The target was DNA recombination-mediator protein A from Streptomyces, possibly a single domain of it: MRQVAITGTRSTGHRSLDAYGDLFMTYLGPFADDAHFFIGGASGIDSMALLWLAGNTAAELTVVVPGTVDQQPADARQAIARARDRIKQVVELKATELGTPAYHARNRWMVDHASMTIGFPHAIEPSTGTWQTLDYTAEQRKPRLIVPV

The starting nanobody, numbered sequentially along its chain, was: QVQLQESGGGLVQAGGSLRLSCAASERTLRGYVIGWFRQGPGKEREFAAAITWTRGKTYYADSVKGRFTISRDNDKNTVYLQMNSLKPDDTAVYYCAAFRGLFLEEVSDENEYKYWGQGTQVTVSS

Co-folded model of the target and the binder:
Amino acid sequence: MRQVAITGTRSTGHRSLDAYGDLFMTYLGPFADDAHFFIGGASGIDSMALLWLAGNTAAELTVVVPGTVDQQPADARQAIARARDRIKQVVELKATELGTPAYHARNRWMVDHASMTIGFPHAIEPSTGTWQTLDYTAEQRKPRLIVPV
Amino acid sequence: QVQLQESGGGLVQAGGSLRLSCAASERTLRGYVIGWFRQGPGKEREFAAAITWTRGKTYYADSVKGRFTISRDNDKNTVYLQMNSLKPDDTAVYYCAAFRGLFLEEVSDENEYKYWGQGTQVTVSS
Repeated sequence: MRQVAITGTRSTGHRSLDAYGDLFMTYLGPFADDAHFFIGGASGIDSMALLWLAGNTAAELTVVVPGTVDQQPADARQAIARARDRIKQVVELKATELGTPAYHARNRWMVDHASMTIGFPHAIEPSTGTWQTLDYTAEQRKPRLIVPV
Repeated sequence: QVQLQESGGGLVQAGGSLRLSCAASERTLRGYVIGWFRQGPGKEREFAAAITWTRGKTYYADSVKGRFTISRDNDKNTVYLQMNSLKPDDTAVYYCAAFRGLFLEEVSDENEYKYWGQGTQVTVSS
């Protein structure tokens, strides 16, 4: 079973939901029958990928948050709740402050538990957290697939 | 672009059974949710049952749970609604409906459904 970290932009309003569904079918679908995905509990790609994987695949799913689920944005909490019966584990890292170091630690945790990363950075706008995850994946000598959106 | 055709409606005595079919024209229903809605005399249309095509997960309104069973036949692109222990209150026009369920949408919300069949009448006599 392949262990796959997912990362991506929080800014997703520039494409339709159908476009994201097609991207996930193309780039997540080929792995899903024999994969465990690690997904952040953020807005944007994290939430949409969680919902898509939960509804359209039999993949194993772990959600990883830097603090607690209750500290996530409302839309991300709603996505986790909708997918609850498909989530194998929710990992709450219990950071005392939710700043950049906590989110970077969450990202490193996911990459450390994965054998590869699939990233969906914003094609135009900066996606600093997404690129921190992708850069760390390369530093760990793990393969990565980069799908700009 | 999905065309849906219901069949199997008719008259049945209370306590009886009936199986509705919904045939879809699409080459593949991957990613689709197929649902049944019904509208009784003088009532608003209401959700009865749904199935997700890819995973086969089923959903039922409380009023039909335990009596109705939704299923699918992948080879025929067809969804079935087996209706047992029918009551006069089950008398309605039954509509098959579909939408592309990409992100765990609420399957009982008729506003999610983009494609609709013409309906088939089910009449349950006392």

All structures and outcomes described here were predicted by computation, and none was measured experimentally.

## Design 1: positions 55 and 100

The nanobody received asparagine in place of Arg55 in CDR2 and tryptophan in place of Arg100 in CDR3. Arg55 had rested against the target's Ala58, while Arg100 formed a salt bridge with its Asp22. The design was predicted to bind far more weakly, and no reliable complex emerged. Losing the charge pair may have contributed, although neither mutation was examined alone.

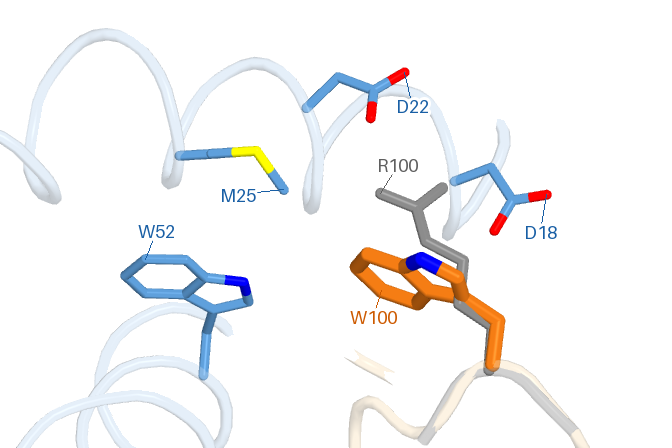
Tryptophan (orange) in place of Arg100 (gray), overlaid on the earlier pose, with target residues Asp18, Asp22, Met25 and Trp52 in blue. Only one of the repeated predictions is pictured each time, with dashes for its possible hydrogen bonds; the discussion ignores those that don't recur across predictions.

## Design 2: positions 30 and 103

Glutamine was introduced in place of Arg30, a CDR1 residue that grazed the target's Met25, and tyrosine in place of Phe103, which lay against the target's Leu17, Tyr20, Phe24, Met48, Leu51 and Trp52. Predicted to bind more tightly, this design became the running best. Gln30 made no lasting contact. Tyr103 kept the packing, except with Tyr20, and hydrogen-bonded to the target backbone at Leu17 and Gly21, suggesting that its hydroxyl anchored the ring in this hydrophobic pocket.

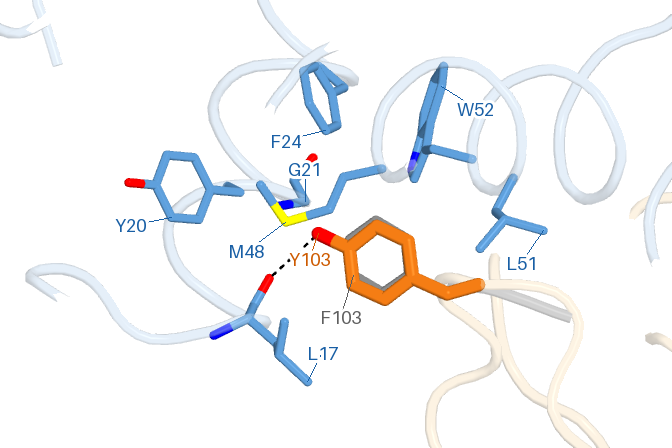
Tyrosine in place of Phe103, with target residues including Leu17, Gly21, Phe24 and Trp52.

## Design 3: positions 57 and 103

This design carried arginine in place of Lys57, the CDR2 partner in a salt bridge with the target's Asp85, and glycine in place of the pocket-filling Tyr103. Much weaker binding was predicted, with no dependable pose. Since arginine preserved the charge, removal of the aromatic side chain seemed the likelier cause.

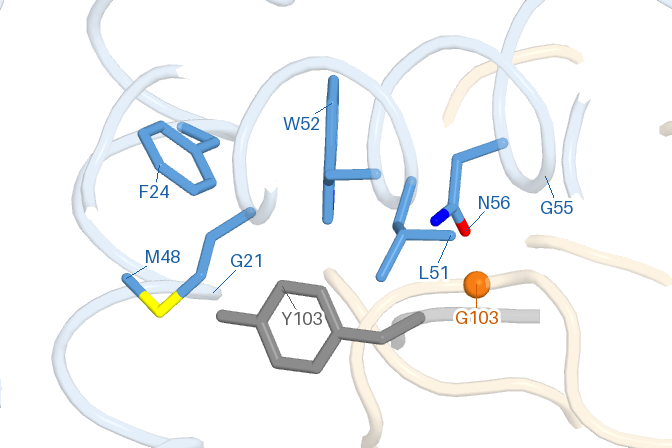
Glycine in place of Tyr103, with target residues including Phe24, Met48, Leu51 and Trp52.

## Design 4: positions 55 and 104

Tyrosine was placed at the site of Arg55, which touched the target's Thr57 and Ala58, hydrogen-bonded to the former's backbone and lay near the like-charged Arg86. Tryptophan in place of Leu104 altered a residue nestled against the target's Leu51, Ala54, Gly55, Arg82 and Ala83. The nanobody was predicted to bind far more weakly and could not be positioned with confidence. Tryptophan may have been too bulky, though the loss of Arg55 could also have mattered.

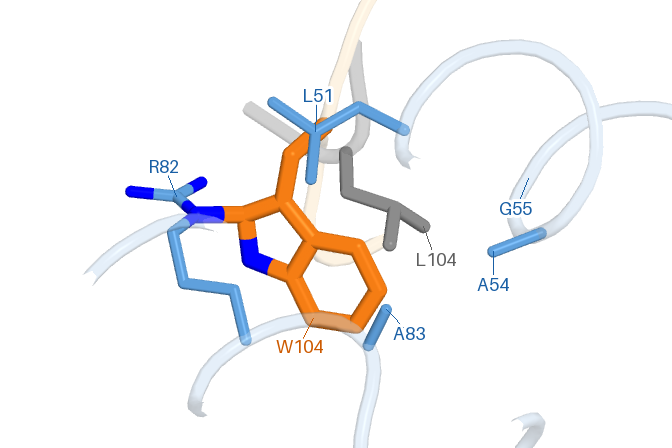
Tryptophan in place of Leu104, with target residues Leu51, Ala54, Gly55, Arg82 and Ala83.

## Design 5: positions 30 and 101

Arginine returned in place of Gln30, which had no stable partner, alongside asparagine in place of Gly101, whose backbone hydrogen-bonded to the target's Asn56. The pair was predicted to tighten binding, and both mutations entered the running best. Asn101 retained the backbone bond, while Arg30 and Leu102 gained packing against the target's Met25 and Gly21, respectively. Either mutation could have supplied the benefit.

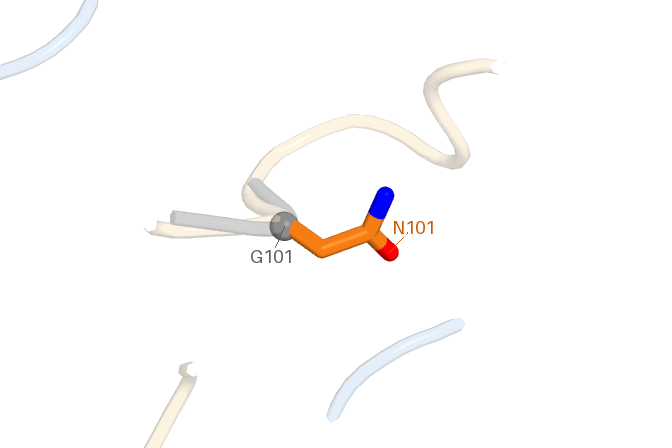
Asparagine in place of Gly101, with no target residue near enough to be drawn.

## Design 6: position 102

The sole mutation was tyrosine in place of Leu102, which touched the target's Asp18 and Gly21 and hydrogen-bonded through its backbone to Asn56. The resulting nanobody was predicted to bind much more weakly. Yet Tyr102 kept those interactions, reached the target's Trp52 and hydrogen-bonded to Asp22, while the nanobody's Arg55 lost its packing on the target's Thr57. These contacts did not explain so large a decline.

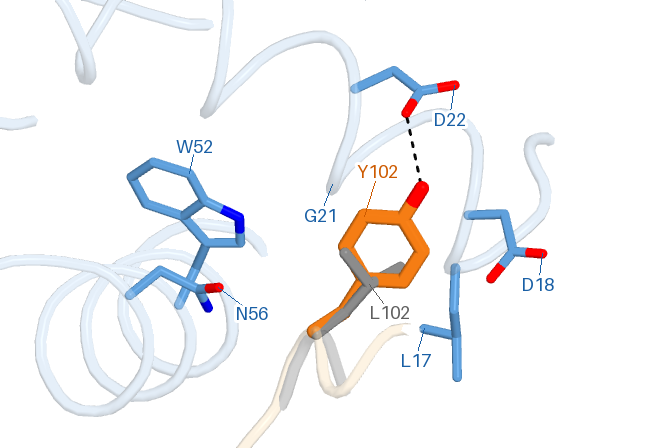
Tyrosine in place of Leu102, with target residues including Asp18, Gly21, Asp22 and Trp52.

## Design 7: positions 105 and 114

Two CDR3 mutations were combined: aspartate in place of Glu105, which had no persistent target contact, and histidine in place of Lys114, which brushed the target's Asp18. Binding was predicted to be far weaker, and no credible pose was found. The sparse original contacts offered little explanation, though altered loop shape or reduced positive charge was possible.

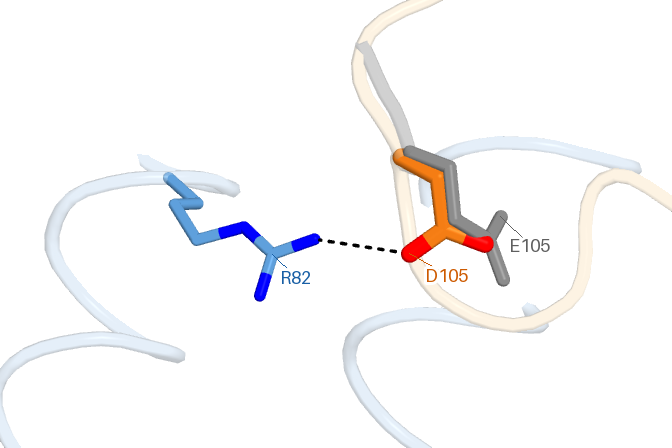
Aspartate in place of Glu105, with the target's Arg82.

## Design 8: positions 103 and 114

Glutamate in place of Tyr103, the pocket's occupant, was paired with arginine in place of Lys114, at the fringe of the target's Asp18. The design was predicted to bind about as tightly as the running best, which was retained. Glu103 packed only against the target's Leu17 and Leu51, with a backbone hydrogen bond to Arg82, while Arg114 formed a salt bridge with the target's Asp18. The nanobody's Arg100 and Asn101 gained hydrogen bonds to the target backbone, and Leu102 changed partners. These new interactions may have offset the loss of the ring.

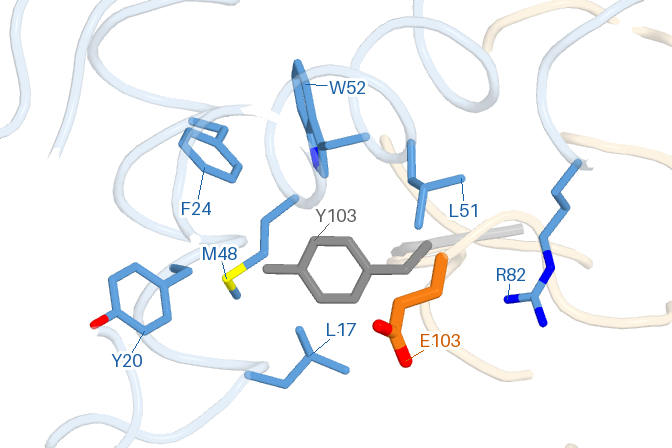
Glutamate in place of Tyr103, with target residues including Leu17, Leu51, Trp52 and Arg82.

## Design 9: position 101

Glutamine in place of Asn101 lengthened a residue whose backbone bonded to the target's Asn56. This nanobody was predicted to bind more weakly. Gln101 only skimmed Asn56, and Leu102 came away from the target's Gly21. The missing backbone bond was a plausible cause.

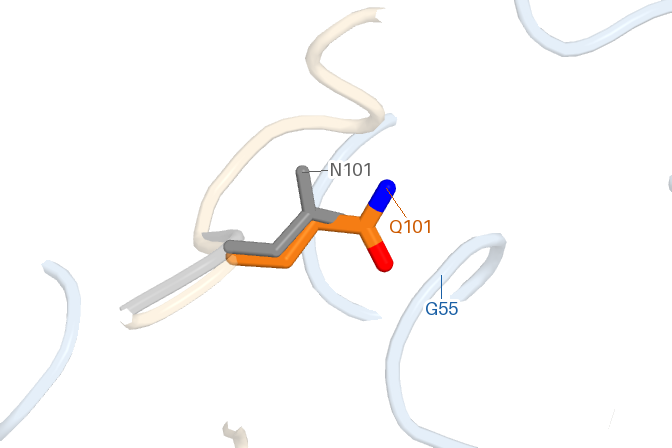
Glutamine in place of Asn101, with the target's Gly55.

## Design 10: positions 103 and 104

Valine in place of Tyr103 and phenylalanine in place of Leu104 changed neighbors that both touched the target's Leu51, the first within the pocket and the second beside Ala54 and Ala83. The prediction was for far weaker binding, without a trustworthy pose. Valine may have underfilled one site, or phenylalanine crowded the other.

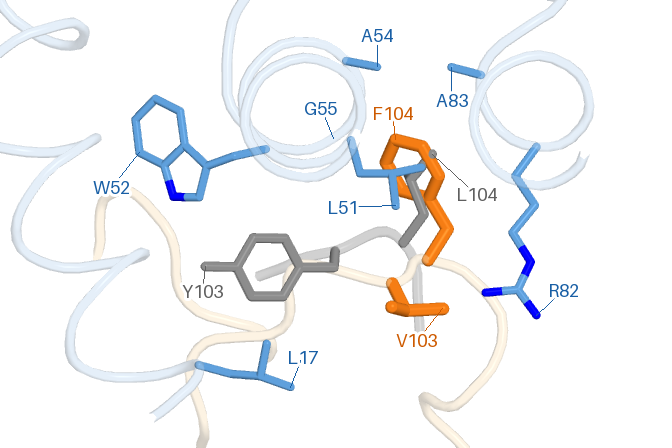
Valine in place of Tyr103 and phenylalanine in place of Leu104, with target residues including Leu51, Trp52 and Ala83.

## Design 11: position 101

Here tyrosine stood in place of Asn101, the residue backbone-bonded to the target's Asn56. The design was predicted to bind more tightly and took over as the running best. Tyr101 preserved that bond and added packing against the target's Gly55, although Leu102 lost its own links to Gly21 and Asn56. A flat ring may have suited the backbone exposed at a glycine.

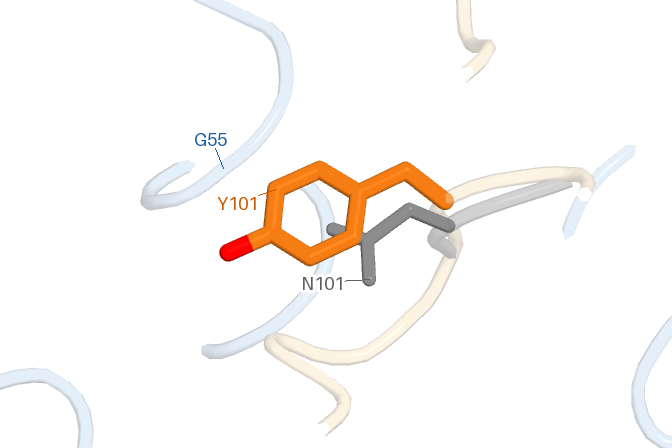
Tyrosine in place of Asn101, with the target's Gly55.

## Design 12: position 101

Leucine in place of Tyr101 changed the residue that lay on the target's Gly55 and bonded to Asn56. Weaker binding was predicted. Leu101 retained both interactions, so the contacts alone did not account for the difference; a branched side chain perhaps fitted less closely than a ring.

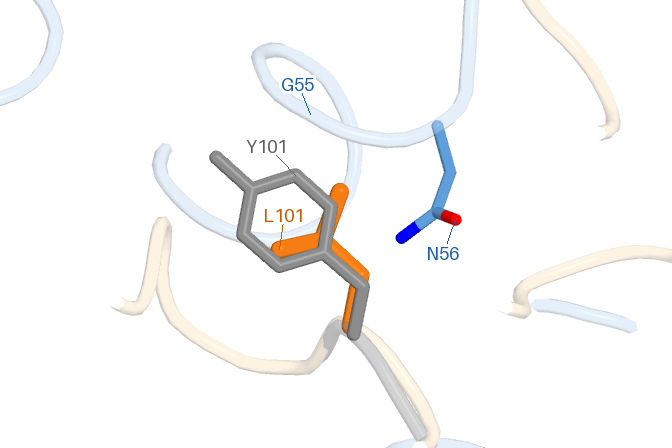
Leucine in place of Tyr101, with the target's Gly55 and Asn56.

## Design 13: positions 103 and 104

The mutations were arginine in place of Tyr103, in the pocket, and serine in place of Leu104, which packed against the target's Leu51, Ala54, Arg82 and Ala83 and shared a backbone hydrogen bond with Arg82. Together they were predicted to weaken binding greatly, leaving the pose unresolved. Making both residues strongly polar probably sacrificed much of the hydrophobic packing.

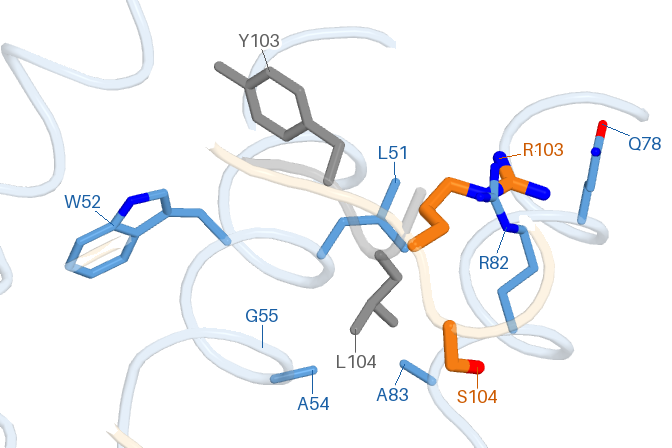
Arginine in place of Tyr103 and serine in place of Leu104, overlaid on the earlier pose, with target residues including Leu51, Trp52 and Arg82.

## Design 14: positions 54 and 55

CDR2 received lysine in place of Thr54, which lightly touched the target's Asn56, and lysine in place of Arg55, which lay against Asn56 and Thr57. The design was predicted to bind more weakly. Lys54 remained marginal and Lys55 found no regular partner. In CDR3, Arg100 lost a salt bridge to the target's Asp18, and Tyr101 and Leu104 lost backbone bonds, although Leu102 regained one. Disturbing CDR2 may therefore have shifted the wider interface.

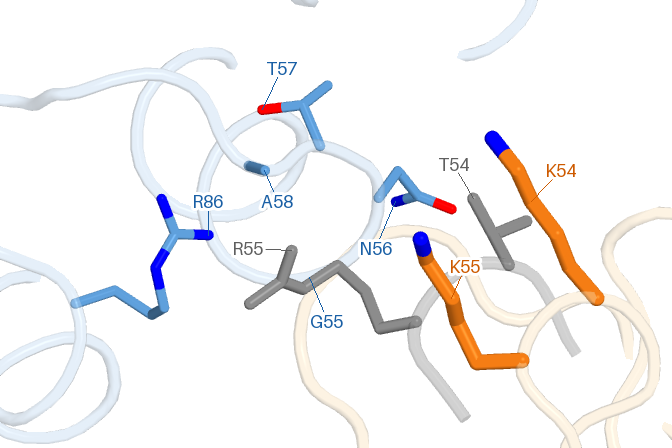
Lysines in place of Thr54 and Arg55, with target residues including Asn56, Thr57 and Arg86.

## Design 15: positions 102 and 103

Methionine in place of Leu102, which rested on the target's Asp18, accompanied arginine in place of Tyr103, the ring bonded to the target backbone at Leu17 and Gly21. This combination was predicted to bind far more weakly and yielded no convincing complex. Arginine was probably a poor match for the pocket, but its effect was never isolated.

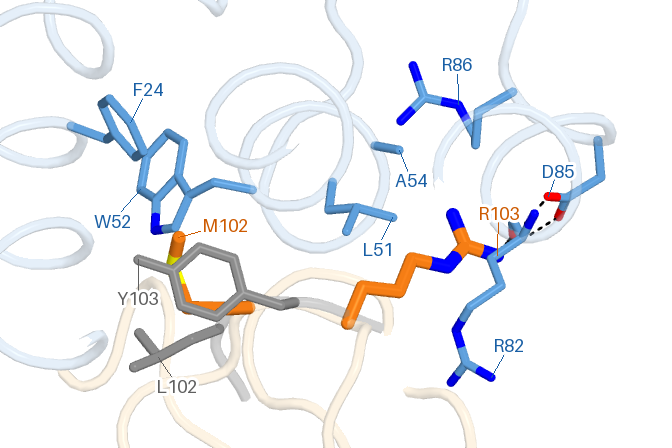
Methionine in place of Leu102 and arginine in place of Tyr103, with target residues including Phe24, Leu51 and Trp52.

## What the predictions favored

Design 11 was the best overall, with a confidently modelled interface, and was predicted to bind far more tightly than the starting nanobody. It differed only by tyrosines in place of Gly101 and Phe103: QVQLQESGGGLVQAGGSLRLSCAASERTLRGYVIGWFRQGPGKEREFAAAITWTRGKTYYADSVKGRFTISRDNDKNTVYLQMNSLKPDDTAVYYCAAFRYLYLEEVSDENEYKYWGQGTQVTVSS

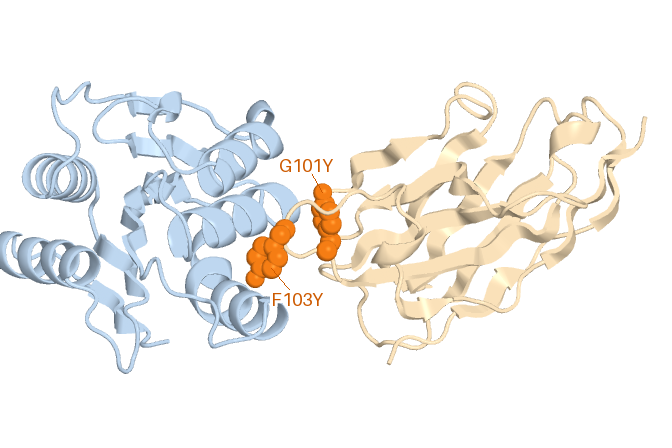
The final complex, with the target in pale blue, the nanobody in pale orange and side chains differing from the start as orange spheres.

CDR3 carried most of the interface. The predictions favored tyrosine at nanobody position 103, combining hydrophobic packing with hydrogen bonds to the target backbone, and tyrosine at 101, lying against the target's Gly55. They supported keeping leucines at 102 and 104. Around this core, the nanobody's Arg100 paired with the target's Asp18 and Asp22, Lys57 paired with its Asp85, and Arg55 packed on its Asn56 and Thr57.

Single mutations argued against tyrosine at 102 and glutamine or leucine at 101. Paired mutations counselled, less conclusively, against replacing Arg55, placing aromatics or serine at 104, combining Asp105 with His114, or using glycine, valine or arginine at 103. Glutamate at 103 was tolerated alongside Arg114, but brought no predicted gain.